# Reading an antibody interface with a Campylobacter MIP18 family-like protein

The starting design is an antibody Fv that sits across the loops and a neighbouring helix of its target, a MIP18 family-like domain-containing protein from Campylobacter. All structures and binding effects described here are computed, not measured.

Target sequence: MIDKIYNELSKVVDPEIGFDIVSLGLIYDVKMQGDKAIVTMTFSTKSCPLHELILEWVQNAVQNVAKECEINLVWEPAWDISMAKEEVRNQLR

Starting design: VH: EVQLVQSGAEVKKPGSSVKVSCKASGGSIRNFAISWVRQAPGQGLEWMGVIILLFDRIDYAQKFQGRVTITADESTSTAYMELSSLRSEDTAVYYCARGKSGAQAISFSYWGQGTLVTVSS VL: NFMLTQPHSVSESPGKTVTISCTRSSGSITSAYVQWYQQRPGSAPTTVIYRNSNRPSGVPDRFSGSIDSSSNSASLTISGLKTEDEADYYCQSYDLRKLIYVFGGGTKLTVL

The two are predicted to dock like this:
Amino acid sequence: MIDKIYNELSKVVDPEIGFDIVSLGLIYDVKMQGDKAIVTMTFSTKSCPLHELILEWVQNAVQNVAKECEINLVWEPAWDISMAKEEVRNQLR
Amino acid sequence: EVQLVQSGAEVKKPGSSVKVSCKASGGSIRNFAISWVRQAPGQGLEWMGVIILLFDRIDYAQKFQGRVTITADESTSTAYMELSSLRSEDTAVYYCARGKSGAQAISFSYWGQGTLVTVSS
Amino acid sequence: NFMLTQPHSVSESPGKTVTISCTRSSGSITSAYVQWYQQRPGSAPTTVIYRNSNRPSGVPDRFSGSIDSSSNSASLTISGLKTEDEADYYCQSYDLRKLIYVFGGGTKLTVL
């Protein structure tokens, strides 16, 4: 189940940066609580106008494989580029 | 480096079609949002449509629905825009453009050099 | 779909400041980022402002962008005008739910 959720989350692209949210390191954790997936995640900035749209995409993606989805948006630890996969970091330099 | 190289200028008769190519460097076009924008002489920029192969997504501006076809060939890293039933008001410079990196889809950071299409009898 | 409305032309003297407005017809200006492009005759557009207020490398800091939610508009401000700033300027925004992109009508800046 968790692996299937990560596969679906990898289809969600941050349209500002142009890479998927898993490769960017924006997903901090995924847990199951019964039939509900709890996704702990962040964003690269607090002031992006696209947050609501991206959260909707996350919820839709997770609900392709889980019955319910709850998103736990956090700002700690603060995201930085070192959390992204090496191939993404190389392209963003 | 990112470069978008377009096909050369064309002169077309009314009622015919034109197909402009846009060859991208710097990686596969599969992951990029490639837009087409035109500019008639002395006029402003007009967005025509976009293709994002990664999402199997193609969208056209309402004004061009039914006359424009946007395609891409991943193996040659080339996007195409075909405009049919040409009229004199379709005389314009046609640009391809894309975002800065990946499937970035909010802005046009790289532009092709433009392709002048002249429609005259 | 929405429109972005710009003044057709603006002019000002070298050394002065000009502001070019970009008003969104429907939906909030804050629902998407606004970009600004400069276009000189015979050339493709180039970005002078992205994500409302950011300058790409090489763009002078006398170019600035801002958002005014109360008038539902974006603005490009060019201070210390130079004759080389004479160009056409376009604002641009988008709706990613519909996957559409919209340019403003363009503003011709004349530096007299």

Heavy- and light-chain residues carry the prefixes H: and L:, and target residues have none. Numbering runs sequentially along each chain, without an antibody scheme.

CDR-H3 follows the target loop from Pro15 to Gly18, hydrogen bonding to its backbone, while CDR-H2 rests against Val13. CDR-L1 and CDR-L2 both meet Glu16, with CDR-L1 also covering Cys48 and Pro49. CDR-L3 reaches from Pro15 and Leu50 to the helix bearing Leu53 and Glu56. Each trial makes one replacement in the current lead, meaning the best design so far, and is judged against it.

## 1. H:Gln104 to Tyr

In CDR-H3, H:Gln104 lies against Glu16 and hydrogen bonds to its backbone. With tyrosine here, the design is a poorer predicted binder. No reliable pose emerges, so the new contacts are unknown, but a rigid ring probably cannot reproduce the bond made by the flexible glutamine.

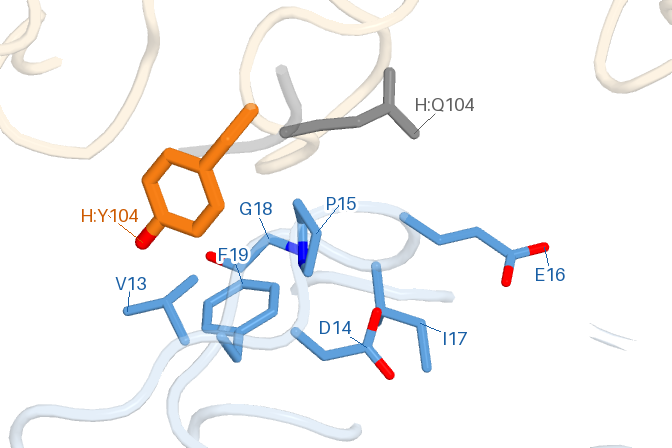
H:Gln104 to Tyr, overlaid on the earlier pose, with the old side chain gray, the new one orange and target residues Val13 through Phe19 blue. Dashes in these pictures mark polar contacts in a single prediction; the text follows the consensus of the predictions, so the two can differ.

## 2. L:Ala32 to Glu

L:Ala32 in CDR-L1 only grazes Pro49. The modelled interface deteriorates when it becomes glutamate, and the variant's placement is uncertain. A longer, charged side chain may be hard to accommodate beside nonpolar Pro49 and Leu50.

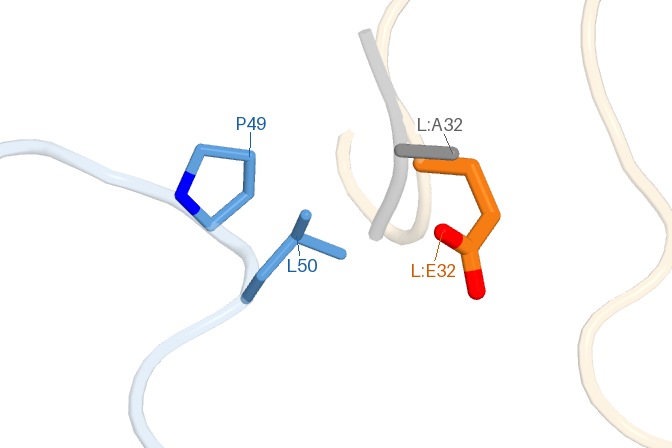
L:Ala32 to Glu near Pro49 and Leu50, overlaid on the earlier pose.

## 3. L:Tyr94 to Pro

This trial puts proline in place of the CDR-L3 tyrosine that rests on Leu50. The result is a poorer predicted binder with no dependable pose. Proline both removes the aromatic surface and constrains the backbone, and either could be responsible.

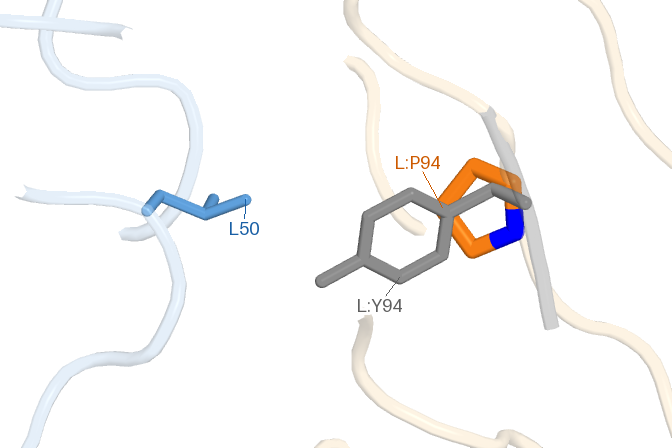
L:Tyr94 to Pro beside Leu50.

## 4. L:Ser31 to Tyr

L:Ser31 of CDR-L1 makes only marginal contact with Pro49. Replacing it with tyrosine gives a poorer predicted binder. Aromatic rings often stack well on proline, but no trustworthy arrangement is found here, and the original contact does little to explain the loss.

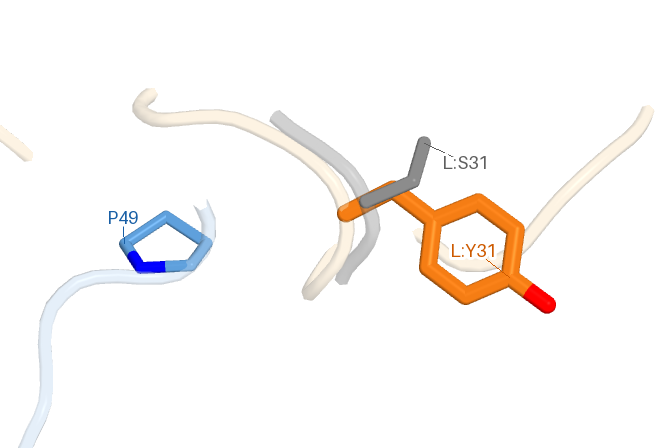
L:Ser31 to Tyr next to Pro49.

## 5. L:Leu96 to Val

In CDR-L3, L:Leu96 nestles against Pro15 and Leu53. On shortening it to valine, the modelled interface deteriorates. The new contacts cannot be assigned, but valine plausibly lacks the reach to bridge the target's loop and helix, even though it remains hydrophobic.

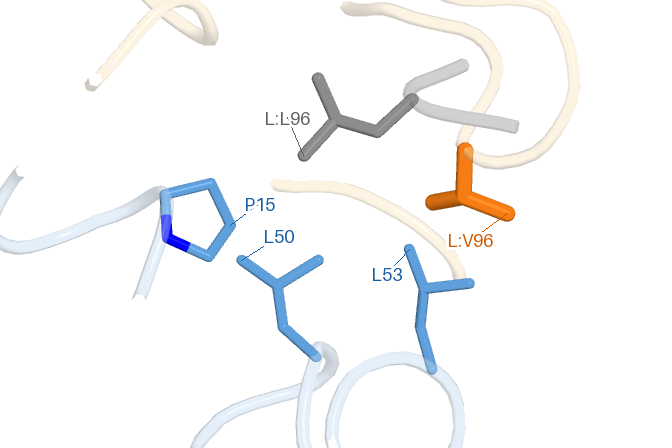
L:Leu96 to Val among Pro15, Leu50 and Leu53, overlaid on the earlier pose.

## 6. H:Gly102 to Tyr

H:Gly102 in CDR-H3 brushes Gly18 and Phe19. The tyrosine variant is a poorer predicted binder and cannot be placed with confidence. Glycine may permit a close approach or a backbone turn that its hydrogen-bonding neighbours need.

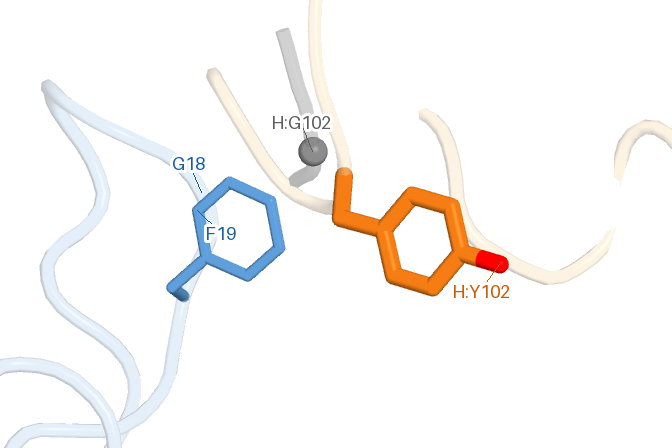
H:Gly102 to Tyr beside Gly18 and Phe19.

## 7. H:Ser101 to Asp

Aspartate replaces the CDR-H3 serine that hydrogen bonds to the backbone of Ile17. The modelled interface deteriorates, so the starting design remains the current lead. The variant has no settled pose. One possible cause is that a serine hydroxyl can donate a hydrogen bond, whereas a charged carboxylate can only accept.

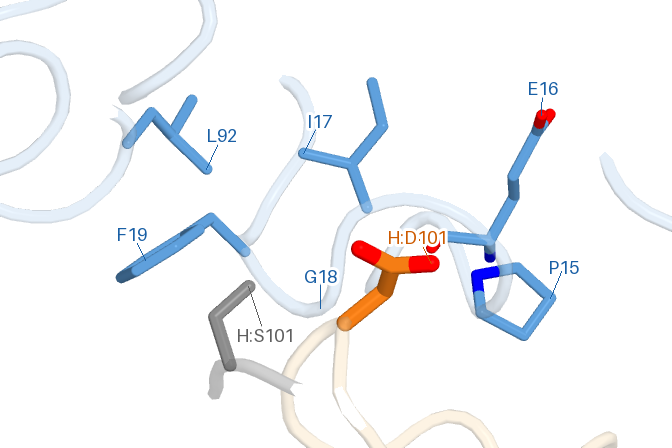
H:Ser101 to Asp near Pro15 through Phe19 and Leu92, overlaid on the earlier pose.

## 8. L:Leu99 to Phe

L:Leu99 in CDR-L3 has no consistent contact with the target. With phenylalanine, the design is a better predicted binder and becomes the current lead. The new ring lies against Trp57 on the target helix, and this added aromatic packing probably accounts for the gain.

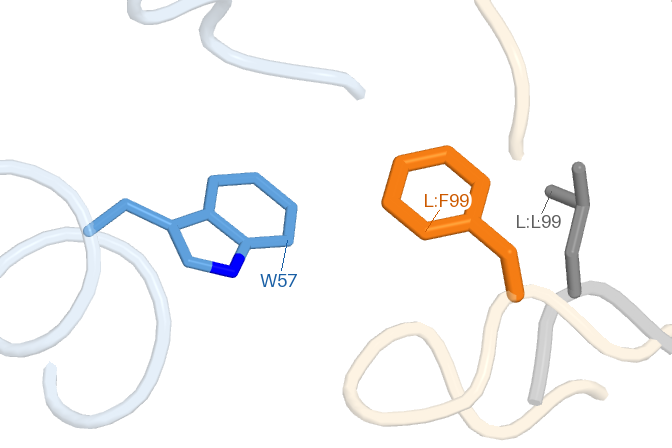
L:Leu99 to Phe alongside Trp57.

## 9. H:Ala105 to Leu

H:Ala105 in CDR-H3 shares a backbone-to-backbone hydrogen bond with Pro15. Leucine leaves predicted binding about the same and is not carried forward from this trial. The bond persists, as a main-chain interaction can, and the longer side chain adds packing against Pro15 without evident benefit in this design.

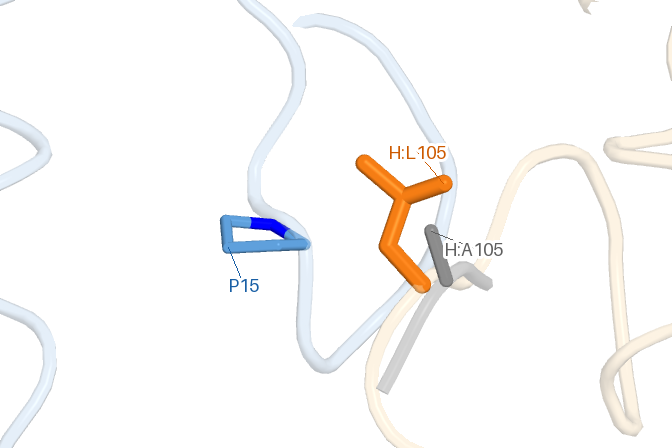
H:Ala105 to Leu beside Pro15.

## 10. L:Arg51 to Asn

From CDR-L2, L:Arg51 presses against Glu16 and forms a salt bridge with it. Asparagine makes the design a far poorer predicted binder, with no well-defined position on the target. Being short and neutral, it likely leaves the glutamate without its charge partner.

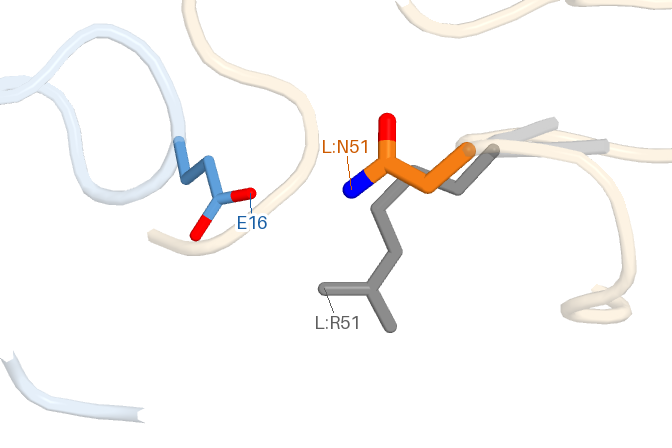
L:Arg51 to Asn next to Glu16.

## 11. H:Phe55 to Met

H:Phe55 of CDR-H2 leans on Val13. With methionine in its place, the modelled interface improves greatly, and the replacement joins L:Phe99 in the current lead. Methionine keeps the Val13 contact and also reaches Trp57. Its flexible, unbranched chain may follow this nonpolar surface more closely than a rigid ring can.

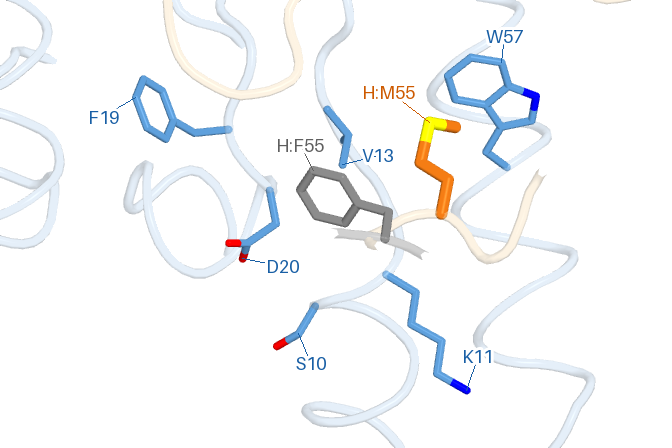
H:Phe55 to Met with Ser10, Lys11, Val13, Phe19, Asp20 and Trp57.

## 12. L:Tyr33 to Ile

In the current lead, L:Tyr33 of CDR-L1 hydrogen bonds to Glu16 and lies against both Glu16 and Pro49. The isoleucine variant is a much poorer predicted binder whose contacts remain unresolved. Tyrosine seems suited to this mixed site because it combines a flat packing face with a polar hydroxyl, and isoleucine offers neither.

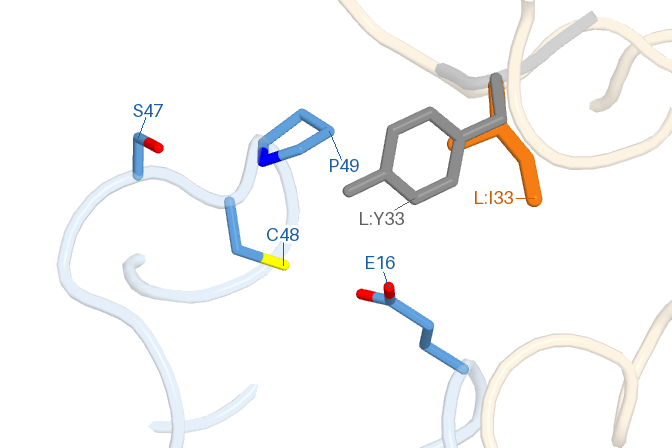
L:Tyr33 to Ile near Glu16, Ser47, Cys48 and Pro49, overlaid on the earlier pose.

## 13. L:Leu96 to Asp

L:Leu96 now touches Pro15, Leu50 and Trp57. When aspartate replaces it, the modelled interface deteriorates sharply and no credible pose remains. Burying a charge among these nonpolar groups is probably costly. Together with the valine result, this suggests that the position needs both reach and hydrophobicity.

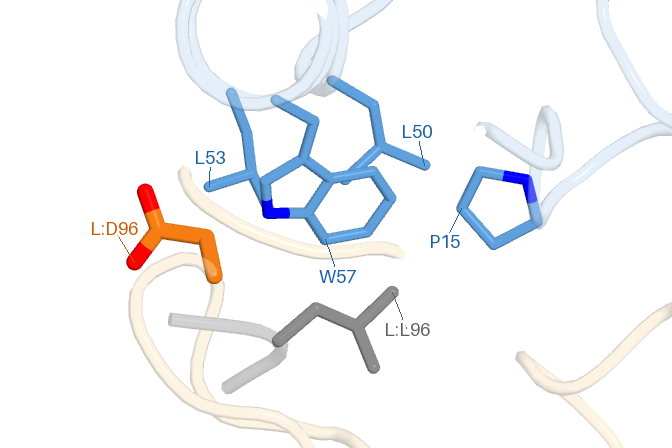
L:Leu96 to Asp among Pro15, Leu50, Leu53 and Trp57, overlaid on the earlier pose.

## 14. H:Ile106 to Trp

H:Ile106 in CDR-H3 fits against Pro15 and Glu16. Tryptophan yields a far poorer predicted binder, and its fit to the target is undetermined. The bulky indole may crowd the target loop and disturb the hydrogen bonds along it.

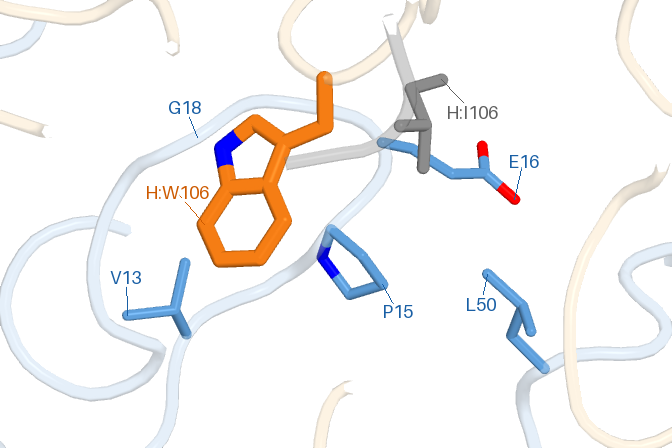
H:Ile106 to Trp with Val13, Pro15, Glu16, Gly18 and Leu50.

## 15. H:Ala105 to Leu

H:Ala105 still makes its main-chain hydrogen bond to Pro15, and leucine is now tried with H:Met55 present. The modelled interface improves, and the replacement is kept. Leucine again preserves the bond and adds packing against Pro15. Elsewhere, L:Leu96 trades Leu50 for Leu53, and L:Arg97 loses its packing against Leu53. Only H:Met55 distinguishes this background from that of trial 9, so it may subtly reseat the binder in a way that makes the extra packing useful.

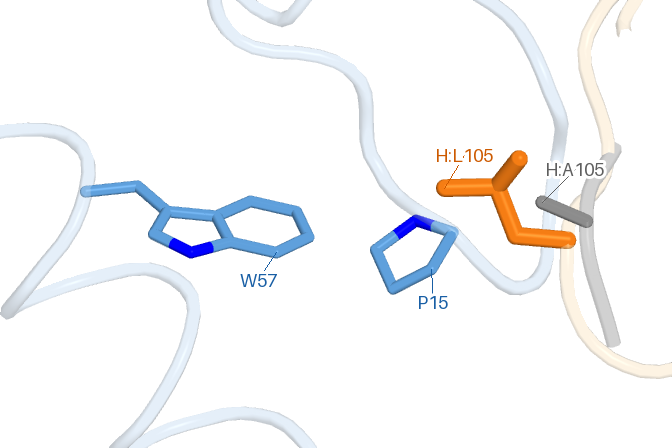
H:Ala105 to Leu near Pro15 and Trp57.

## The resulting design and what the target wants

The best design overall combines L:Leu99 to Phe, H:Phe55 to Met and H:Ala105 to Leu. It is a far better predicted binder than the start, and its interface is modelled with confidence.

Final design: VH: EVQLVQSGAEVKKPGSSVKVSCKASGGSIRNFAISWVRQAPGQGLEWMGVIILLMDRIDYAQKFQGRVTITADESTSTAYMELSSLRSEDTAVYYCARGKSGAQLISFSYWGQGTLVTVSS VL: NFMLTQPHSVSESPGKTVTISCTRSSGSITSAYVQWYQQRPGSAPTTVIYRNSNRPSGVPDRFSGSIDSSSNSASLTISGLKTEDEADYYCQSYDLRKFIYVFGGGTKLTVL

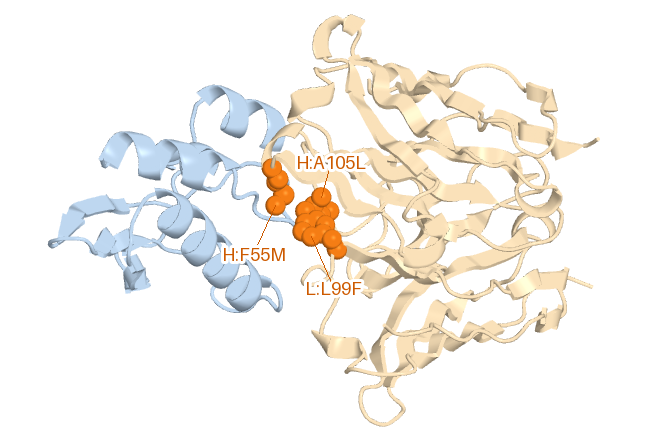
The whole final complex, with the target pale blue, the binder pale orange and the side chains that differ from the start as orange spheres.

The predictions favor a CDR-H3 that follows the target backbone from Pro15 to Gly18, with hydrogen bonds from H:Ser101 and H:Gln104 and the main chain of H:Ala103 and H:Leu105. Around Glu16, they strongly prefer the positive charge of L:Arg51, the hydroxyl-bearing ring of L:Tyr33 and the moderate bulk of H:Ile106 over the alternatives tried.

They also favor well-fitted hydrophobic side chains: flexible H:Met55 across Val13 and Trp57, aromatic L:Phe99 on Trp57, L:Tyr94 on Leu50, and L:Leu96 between Pro15 and Leu53. H:Leu105 on Pro15 helps once H:Met55 is present. H:Leu54 also meets Val13, and salt bridges join H:Asp56 to Lys11 and L:Arg97 to Glu56, although no trial tests these positions.

The predictions argue against acidic replacements at L:Ala32, L:Leu96 and H:Ser101, large rings at L:Ser31, H:Gly102, H:Gln104 and H:Ile106, proline at L:Tyr94, and shortening L:Leu96. Overall, they favor preserving the polar contacts around Glu16 while extending nonpolar packing onto Trp57 and Pro15.